Editing a minibinder against a Flavobacteriales HTH lysR-type domain-containing protein

Target sequence: MTKGPERLQVRSRIWIDRDGRAFLGGGRVALLERIASTGSISQAARELGISYRKAWGMVEAMERAAEEPLVERDSGGRGGGGTRLTPYGRRAVKVFRQMEQQCRDRVDELMEQARL

Starting binder: SKEKFKKIRKELLELLEKAKEKAEKEIKKEKSIEAKEEAKEDYRFIESILHEIKTLSGEDLKDVIKEGAEILVKMGMLSKEEKEKIVKEIEKQ

Structure prediction before any mutation:
Amino acid sequence: MTKGPERLQVRSRIWIDRDGRAFLGGGRVALLERIASTGSISQAARELGISYRKAWGMVEAMERAAEEPLVERDSGGRGGGGTRLTPYGRRAVKVFRQMEQQCRDRVDELMEQARL
Amino acid sequence: SKEKFKKIRKELLELLEKAKEKAEKEIKKEKSIEAKEEAKEDYRFIESILHEIKTLSGEDLKDVIKEGAEILVKMGMLSKEEKEKIVKEIEKQ
Repeated sequence: MTKGPERLQVRSRIWIDRDGRAFLGGGRVALLERIASTGSISQAARELGISYRKAWGMVEAMERAAEEPLVERDSGGRGGGGTRLTPYGRRAVKVFRQMEQQCRDRVDELMEQARL
Repeated sequence: SKEKFKKIRKELLELLEKAKEKAEKEIKKEKSIEAKEEAKEDYRFIESILHEIKTLSGEDLKDVIKEGAEILVKMGMLSKEEKEKIVKEIEKQ
């Protein structure tokens, strides 16, 4: 029994649509994770190497597709404010990453079964 | 210098607040669905920029300041020449 070629690997990407509109994908979820870690859309955009307008537009597109806010501003007292994920936004990230991993595991199993 | 950066930031914040008011008035005045939606998007974008500029400081805001200047030009509240001067000064920082 021989192993398949060491260089063959299946790659997979998923995304989630709602009513034909793109909602979540790898890049969009990465942005939400960076917003959560930095507290700022502008800092998240810089870390991802994209413009602020593009990052802002990605959040807008996700929220339009969800019909739910994914980010919220701290109301800010005298200590200042920031941007964070809503509970729905945090759930969206978790669900997407779990689904992504399960899909990757399954297609990797199928690739191991393939005889190429 | 730091003083030029602080002055630019303050002036942009003042203009962006006025731009937000202008967008809000356009939302109320516009009869076209398309024009209303554009004004609402401008309003929300300006709010996001204002929040970032007020929340953060320093050189990490170069992109946000450039985007703020850009929408001010779109709305007729900053000339293209004034935007170019702001961009040049920000790039020095």

Every structure and every effect on binding described here was predicted by computation, and none was measured.

The first candidate changed V to I at binder position 64, an edit predicted to be helpful. From the binder's third helix, V64 had rested against target Y52, and I64 kept that contact. Its extra carbon probably fitted the aromatic ring more snugly. This candidate became the incumbent.

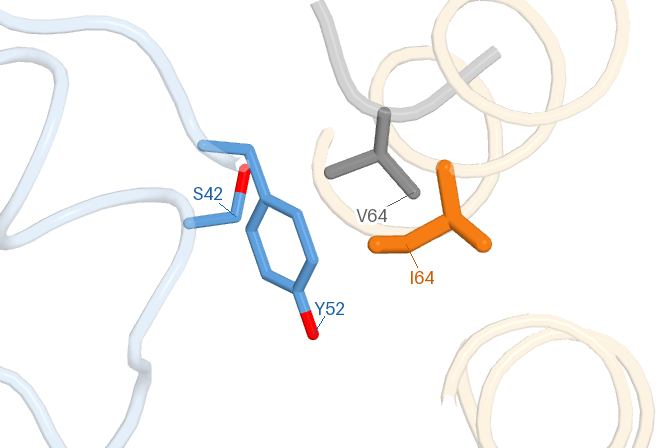
V to I at position 64 near target S42 and Y52, with the old side chain gray, the new one orange and target residues blue. Each close-up shows one of several predicted models, with close polar atoms joined by dashes; the text goes by what most predictions agree on, which may be fewer bonds.

Changing F to L at position 45, in the second helix, was expected to hurt. F45 had lain against target Y52, R53 and W56, whereas leucine reached only R53 and W56. Binder S48 also lost W56, and binder D42 lost its salt bridge to R53. New contacts from binder E52 and T55 apparently did not compensate.

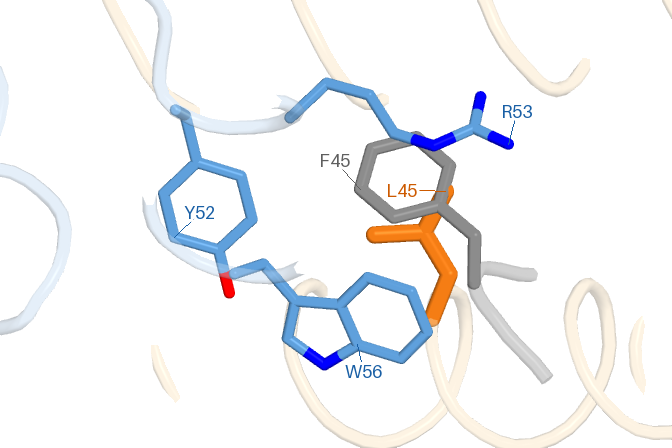
F to L at position 45, with target Y52, R53 and W56.

F to I at position 45 was predicted to be very harmful. The complex could no longer be modelled with confidence, so there were no reliable new contacts to compare. Like leucine, isoleucine is hydrophobic but lacks the flat ring that had spanned target Y52, R53 and W56, and its branch near the backbone may have fitted worse still.

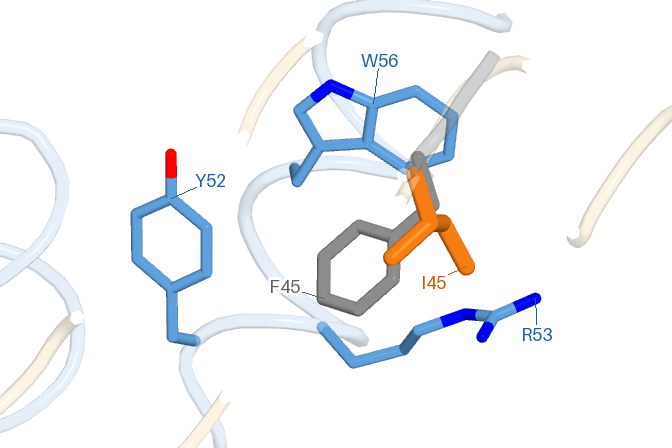
F to I at position 45, laid onto the earlier pose, with target Y52, R53 and W56.

An edit of S to V at position 48 was expected to hurt. Serine had both touched target W56 and hydrogen-bonded to it. Valine kept the touch but had no hydroxyl for the bond, and the salt bridge from binder E41 to target R53 also disappeared. A small polar side chain seemed to suit this spot better.

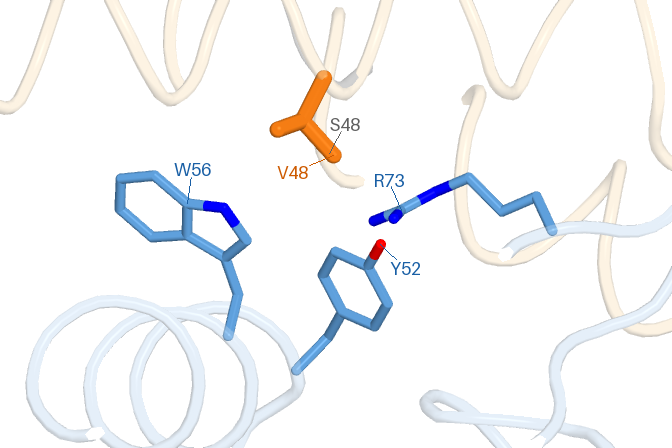
S to V at position 48, with target Y52, W56 and R73.

E to N at position 67, in the third helix, was predicted to be harmless. Asparagine lay against target Y52 as glutamate had. Binder S48 and H51 gained hydrogen bonds to target R73 and the G82 backbone, respectively, while binder E41 and D42 lost their salt bridges to target R53. The changes may have cancelled, and the incumbent kept E67.

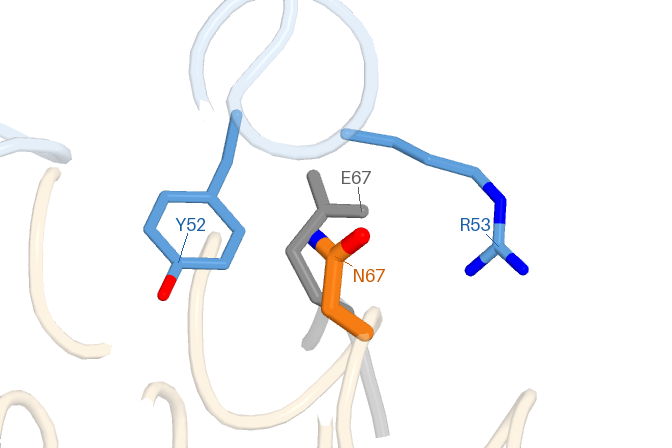
E to N at position 67, with target Y52 and R53.

The next candidate, E to D at position 67, was expected to hurt. Aspartate still touched target Y52. Binder H51 and E52 gained contacts, but R44 and S48 lost interactions with target W56, and D42 lost target R53. Since the similarly short asparagine had been tolerated, length alone could not explain the result.

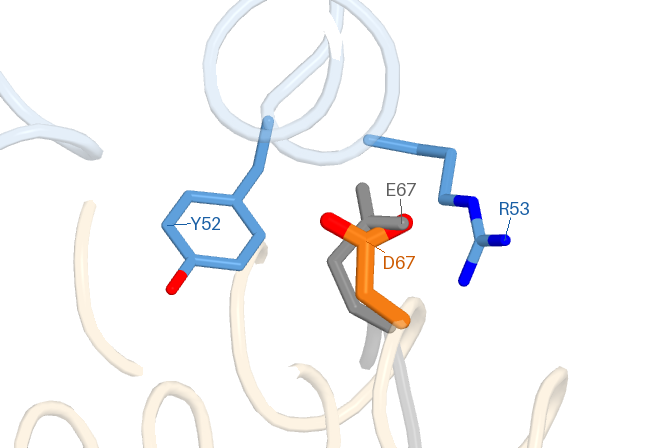
E to D at position 67, with target Y52 and R53.

With E to Q at position 67, the prediction was for a harmless edit. Glutamine kept the reach of glutamate and its contact with target Y52, suggesting that the charge was dispensable. Hydrogen bonds from binder S48, D60 and D63 to target W56, S40 and S42, respectively, vanished at no evident cost. The incumbent stayed.

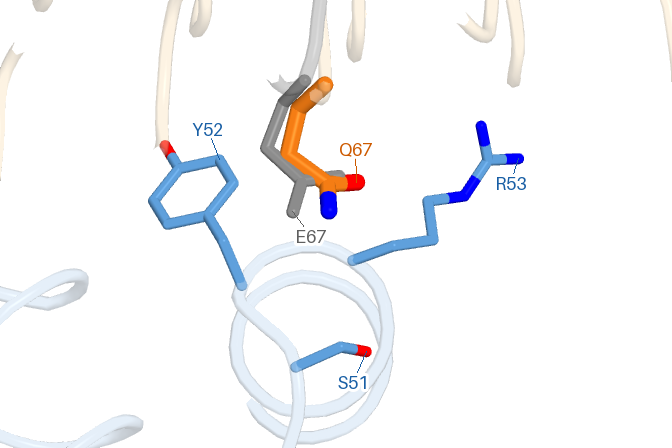
E to Q at position 67, with target S51, Y52 and R53.

F to W at position 45 was expected to hurt badly. No trustworthy binding arrangement emerged, so being aromatic was not enough. The double ring may have been too large for the space among target Y52, R53 and W56. Together with leucine and isoleucine, it pointed to a site that required phenylalanine's particular shape.

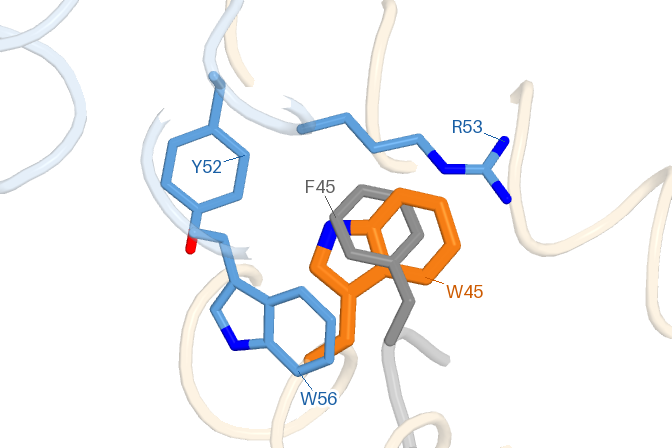
F to W at position 45, with target Y52, R53 and W56.

Replacing E with L at position 67 was predicted to be harmful. Leucine kept the contact with target Y52, and binder I49 joined it there. Binder S48 and D63 lost hydrogen bonds, but glutamine had lost those too without penalty, so the contacts left the outcome unexplained. Every residue tried here touched Y52, yet only the two amides matched glutamate.

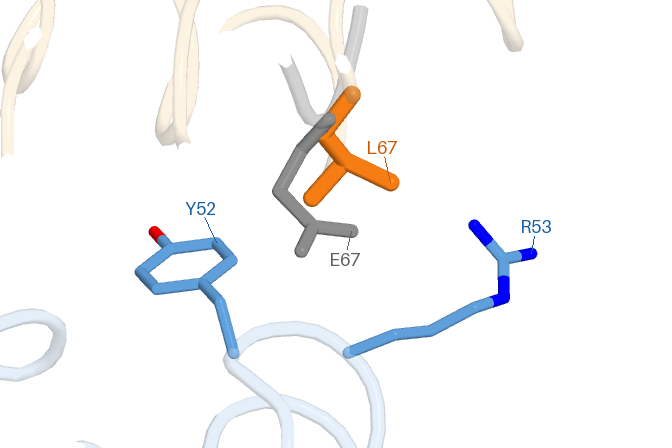
E to L at position 67, with target Y52 and R53.

E to M at position 52, in the second helix, was expected to hurt. In the incumbent, binder E52 had lain along target R73 and formed a salt bridge with it. Methionine only grazed target Y52 and R73. The likely cost was the lost charge pairing, which a new contact between binder D63 and target S42 did not repay.

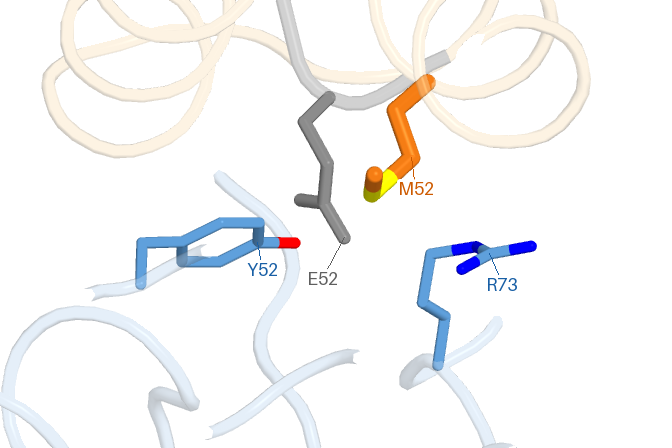
E to M at position 52, with target Y52 and R73.

A candidate with I to F at position 64 carried a harmful edit, by prediction. Phenylalanine touched target S42 as well as Y52, but binder D60 lost its hydrogen bond to target S40. The ring may have crowded a space that isoleucine filled well, so the wider contact brought no benefit.

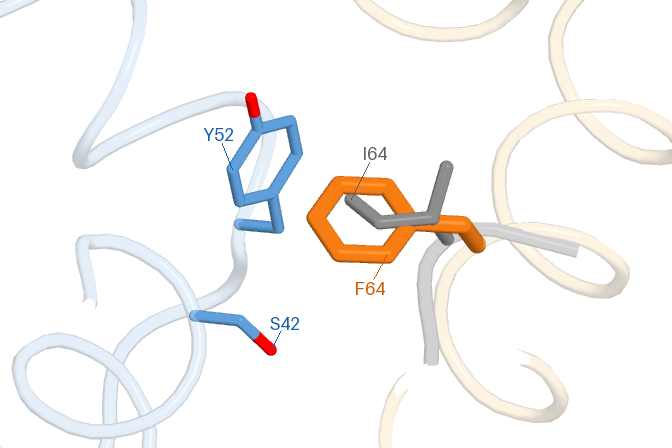
I to F at position 64, with target S42 and Y52.

R to D at position 44, in the second helix, was predicted to be harmful. Arginine had leaned on target W56 and formed a salt bridge with target E60, despite sitting near the positive target R64. Aspartate lost both favorable contacts and brought a negative charge close to E60, probably turning attraction into repulsion. Binder D60 and D63 also lost hydrogen bonds, though S48 gained one.

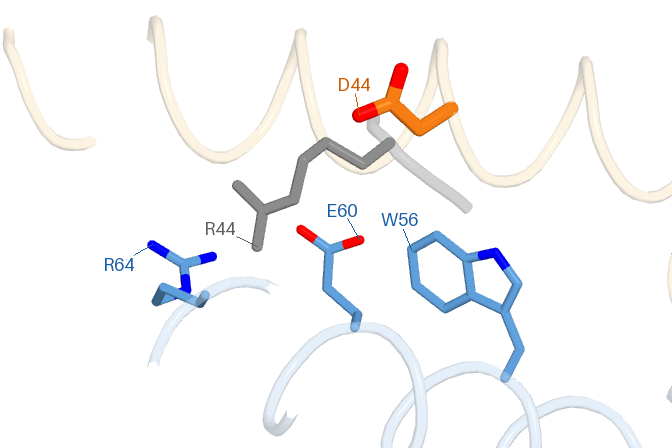
R to D at position 44, with target W56, E60 and R64.

D to V at position 60, in the third helix, was expected to help. Aspartate had made a hydrogen bond to target S40 and a salt bridge to target R46. Valine instead sat against target S42 and Q43. Binder E52 gained hydrogen bonds to target S40 and the S42 backbone, and binder H51 reached target G82, while some contacts with target R53 and W56 fell away. Exposed polar pairs compete with water, so closer packing may have been worth more. This candidate, carrying I64 and V60, became the incumbent.

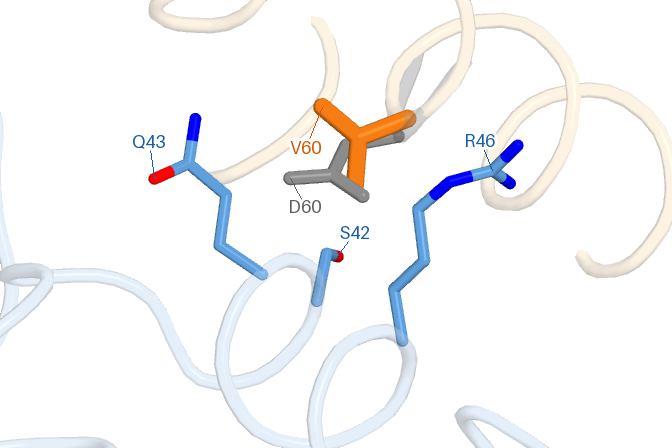
D to V at position 60, with the old binder laid onto the new pose beside target S42, Q43 and R46.

R to E at position 44 was expected to hurt. The salt bridge to target E60 was lost, and glutamate merely brushed target W56. Binder H51 and T55 also came away from target G82 and G81. Both acidic replacements had now fared worse than arginine, consistent with a preference for positive charge opposite E60.

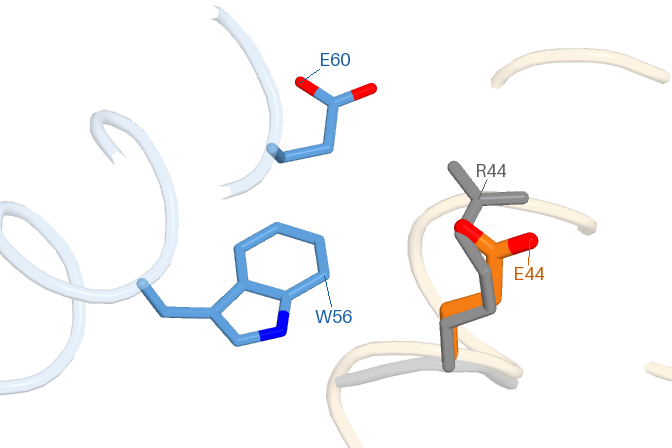
R to E at position 44, with target W56 and E60.

I to F at position 64, this time alongside V60, was predicted to be very harmful. The ring still met target Y52, but the binder shifted on the target. It regained contacts with target R53 and W56, while binder E52 lost its bonds to target S40 and S42, and binder H51 left target G82. The bulkier residue seemed incompatible with the fit that had come with V60.

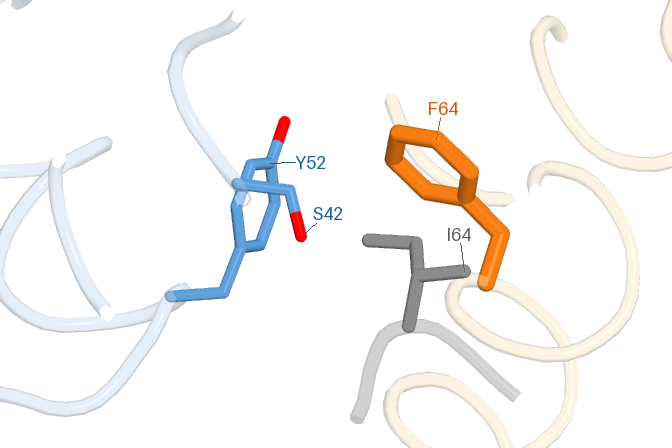
I to F at position 64 in the V60 background, with target S42 and Y52.

H to F at position 51, in the second helix, was predicted to be helpful. Histidine had touched target R73 and G82, and phenylalanine kept both while adding D74. These residues lie in strands, where a larger, less polar ring could plausibly cover more of the arginine side chain and the exposed glycine backbone. The candidate became the incumbent, with F51 joining V60 and I64.

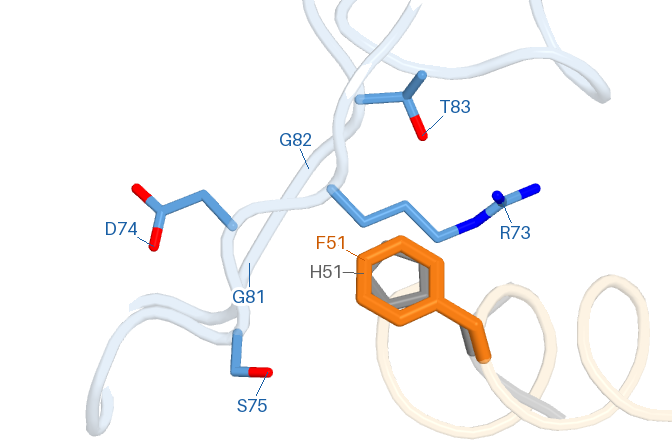
H to F at position 51, with target R73, D74, S75, G81, G82 and T83.

T to S at position 55, also in the second helix, was predicted to be harmless. Threonine had rested on target G81, in a loop, and serine, a methyl group smaller, scarcely reached it. That contact apparently contributed little. The incumbent kept T55.

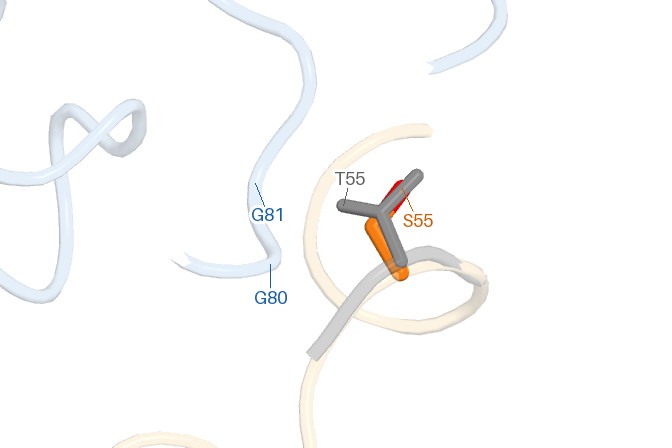
T to S at position 55, with target G80 and G81.

I to V at position 27 was expected to make no real difference. Neither side chain, set in the first helix, made lasting contact with the target. Binder K74 no longer sat close to the like charge of target R53, but this brought no evident gain, and the edit was not kept.

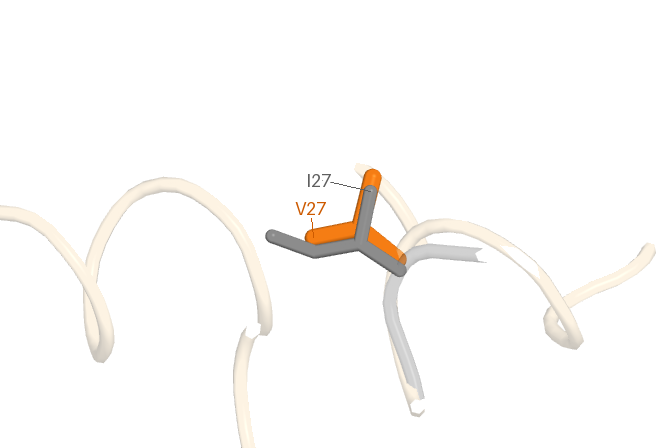
I to V at position 27, with no target residue near enough to be drawn.

The best design overall combined V to I at position 64, D to V at position 60 and H to F at position 51. It was predicted to bind far better than the starting binder, and its interface was modelled with confidence.

Final binder: SKEKFKKIRKELLELLEKAKEKAEKEIKKEKSIEAKEEAKEDYRFIESILFEIKTLSGEVLKDIIKEGAEILVKMGMLSKEEKEKIVKEIEKQ

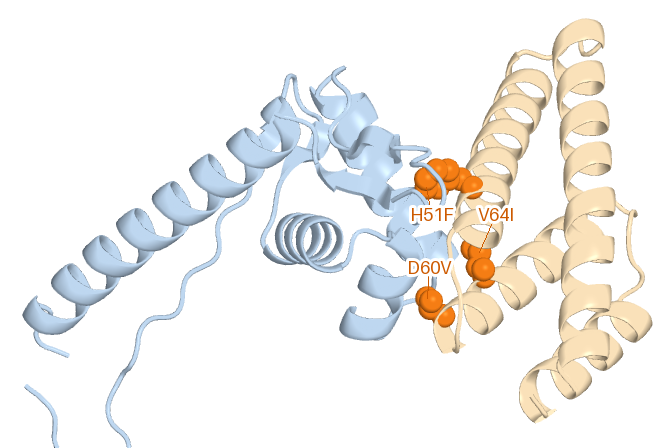
The final complex, with the target pale blue, the binder pale orange and the side chains that differ from the start as orange spheres.

The predictions favored a binder whose second and third helices fitted closely around target Y52 and W56. Position 45 called for phenylalanine across target Y52, R53 and W56, and position 64 for a medium-sized hydrophobic residue against Y52, with isoleucine the best tried. Valine at 60 suited target S42 and Q43, and phenylalanine at 51 suited target R73, D74 and G82.

Around these, the predictions favored polar side chains: arginine at 44 to pair with target E60, serine at 48, which finally hydrogen-bonded to target Y52 and R73, and glutamate at 52, which finally hydrogen-bonded to target S40 and S42. Position 67 accepted glutamate, glutamine or asparagine, and small trims at 55 and 27 mattered little. Binder E41 against target W56, I49 against Y52 and D63 paired with R46 also belonged to the interface but were never edited.

The predictions argued against leucine, isoleucine or tryptophan at 45, phenylalanine at 64, acidic residues at 44, valine at 48, methionine at 52, and aspartate or leucine at 67. Added hydrophobic surface was favored only where its shape appeared to fit the target.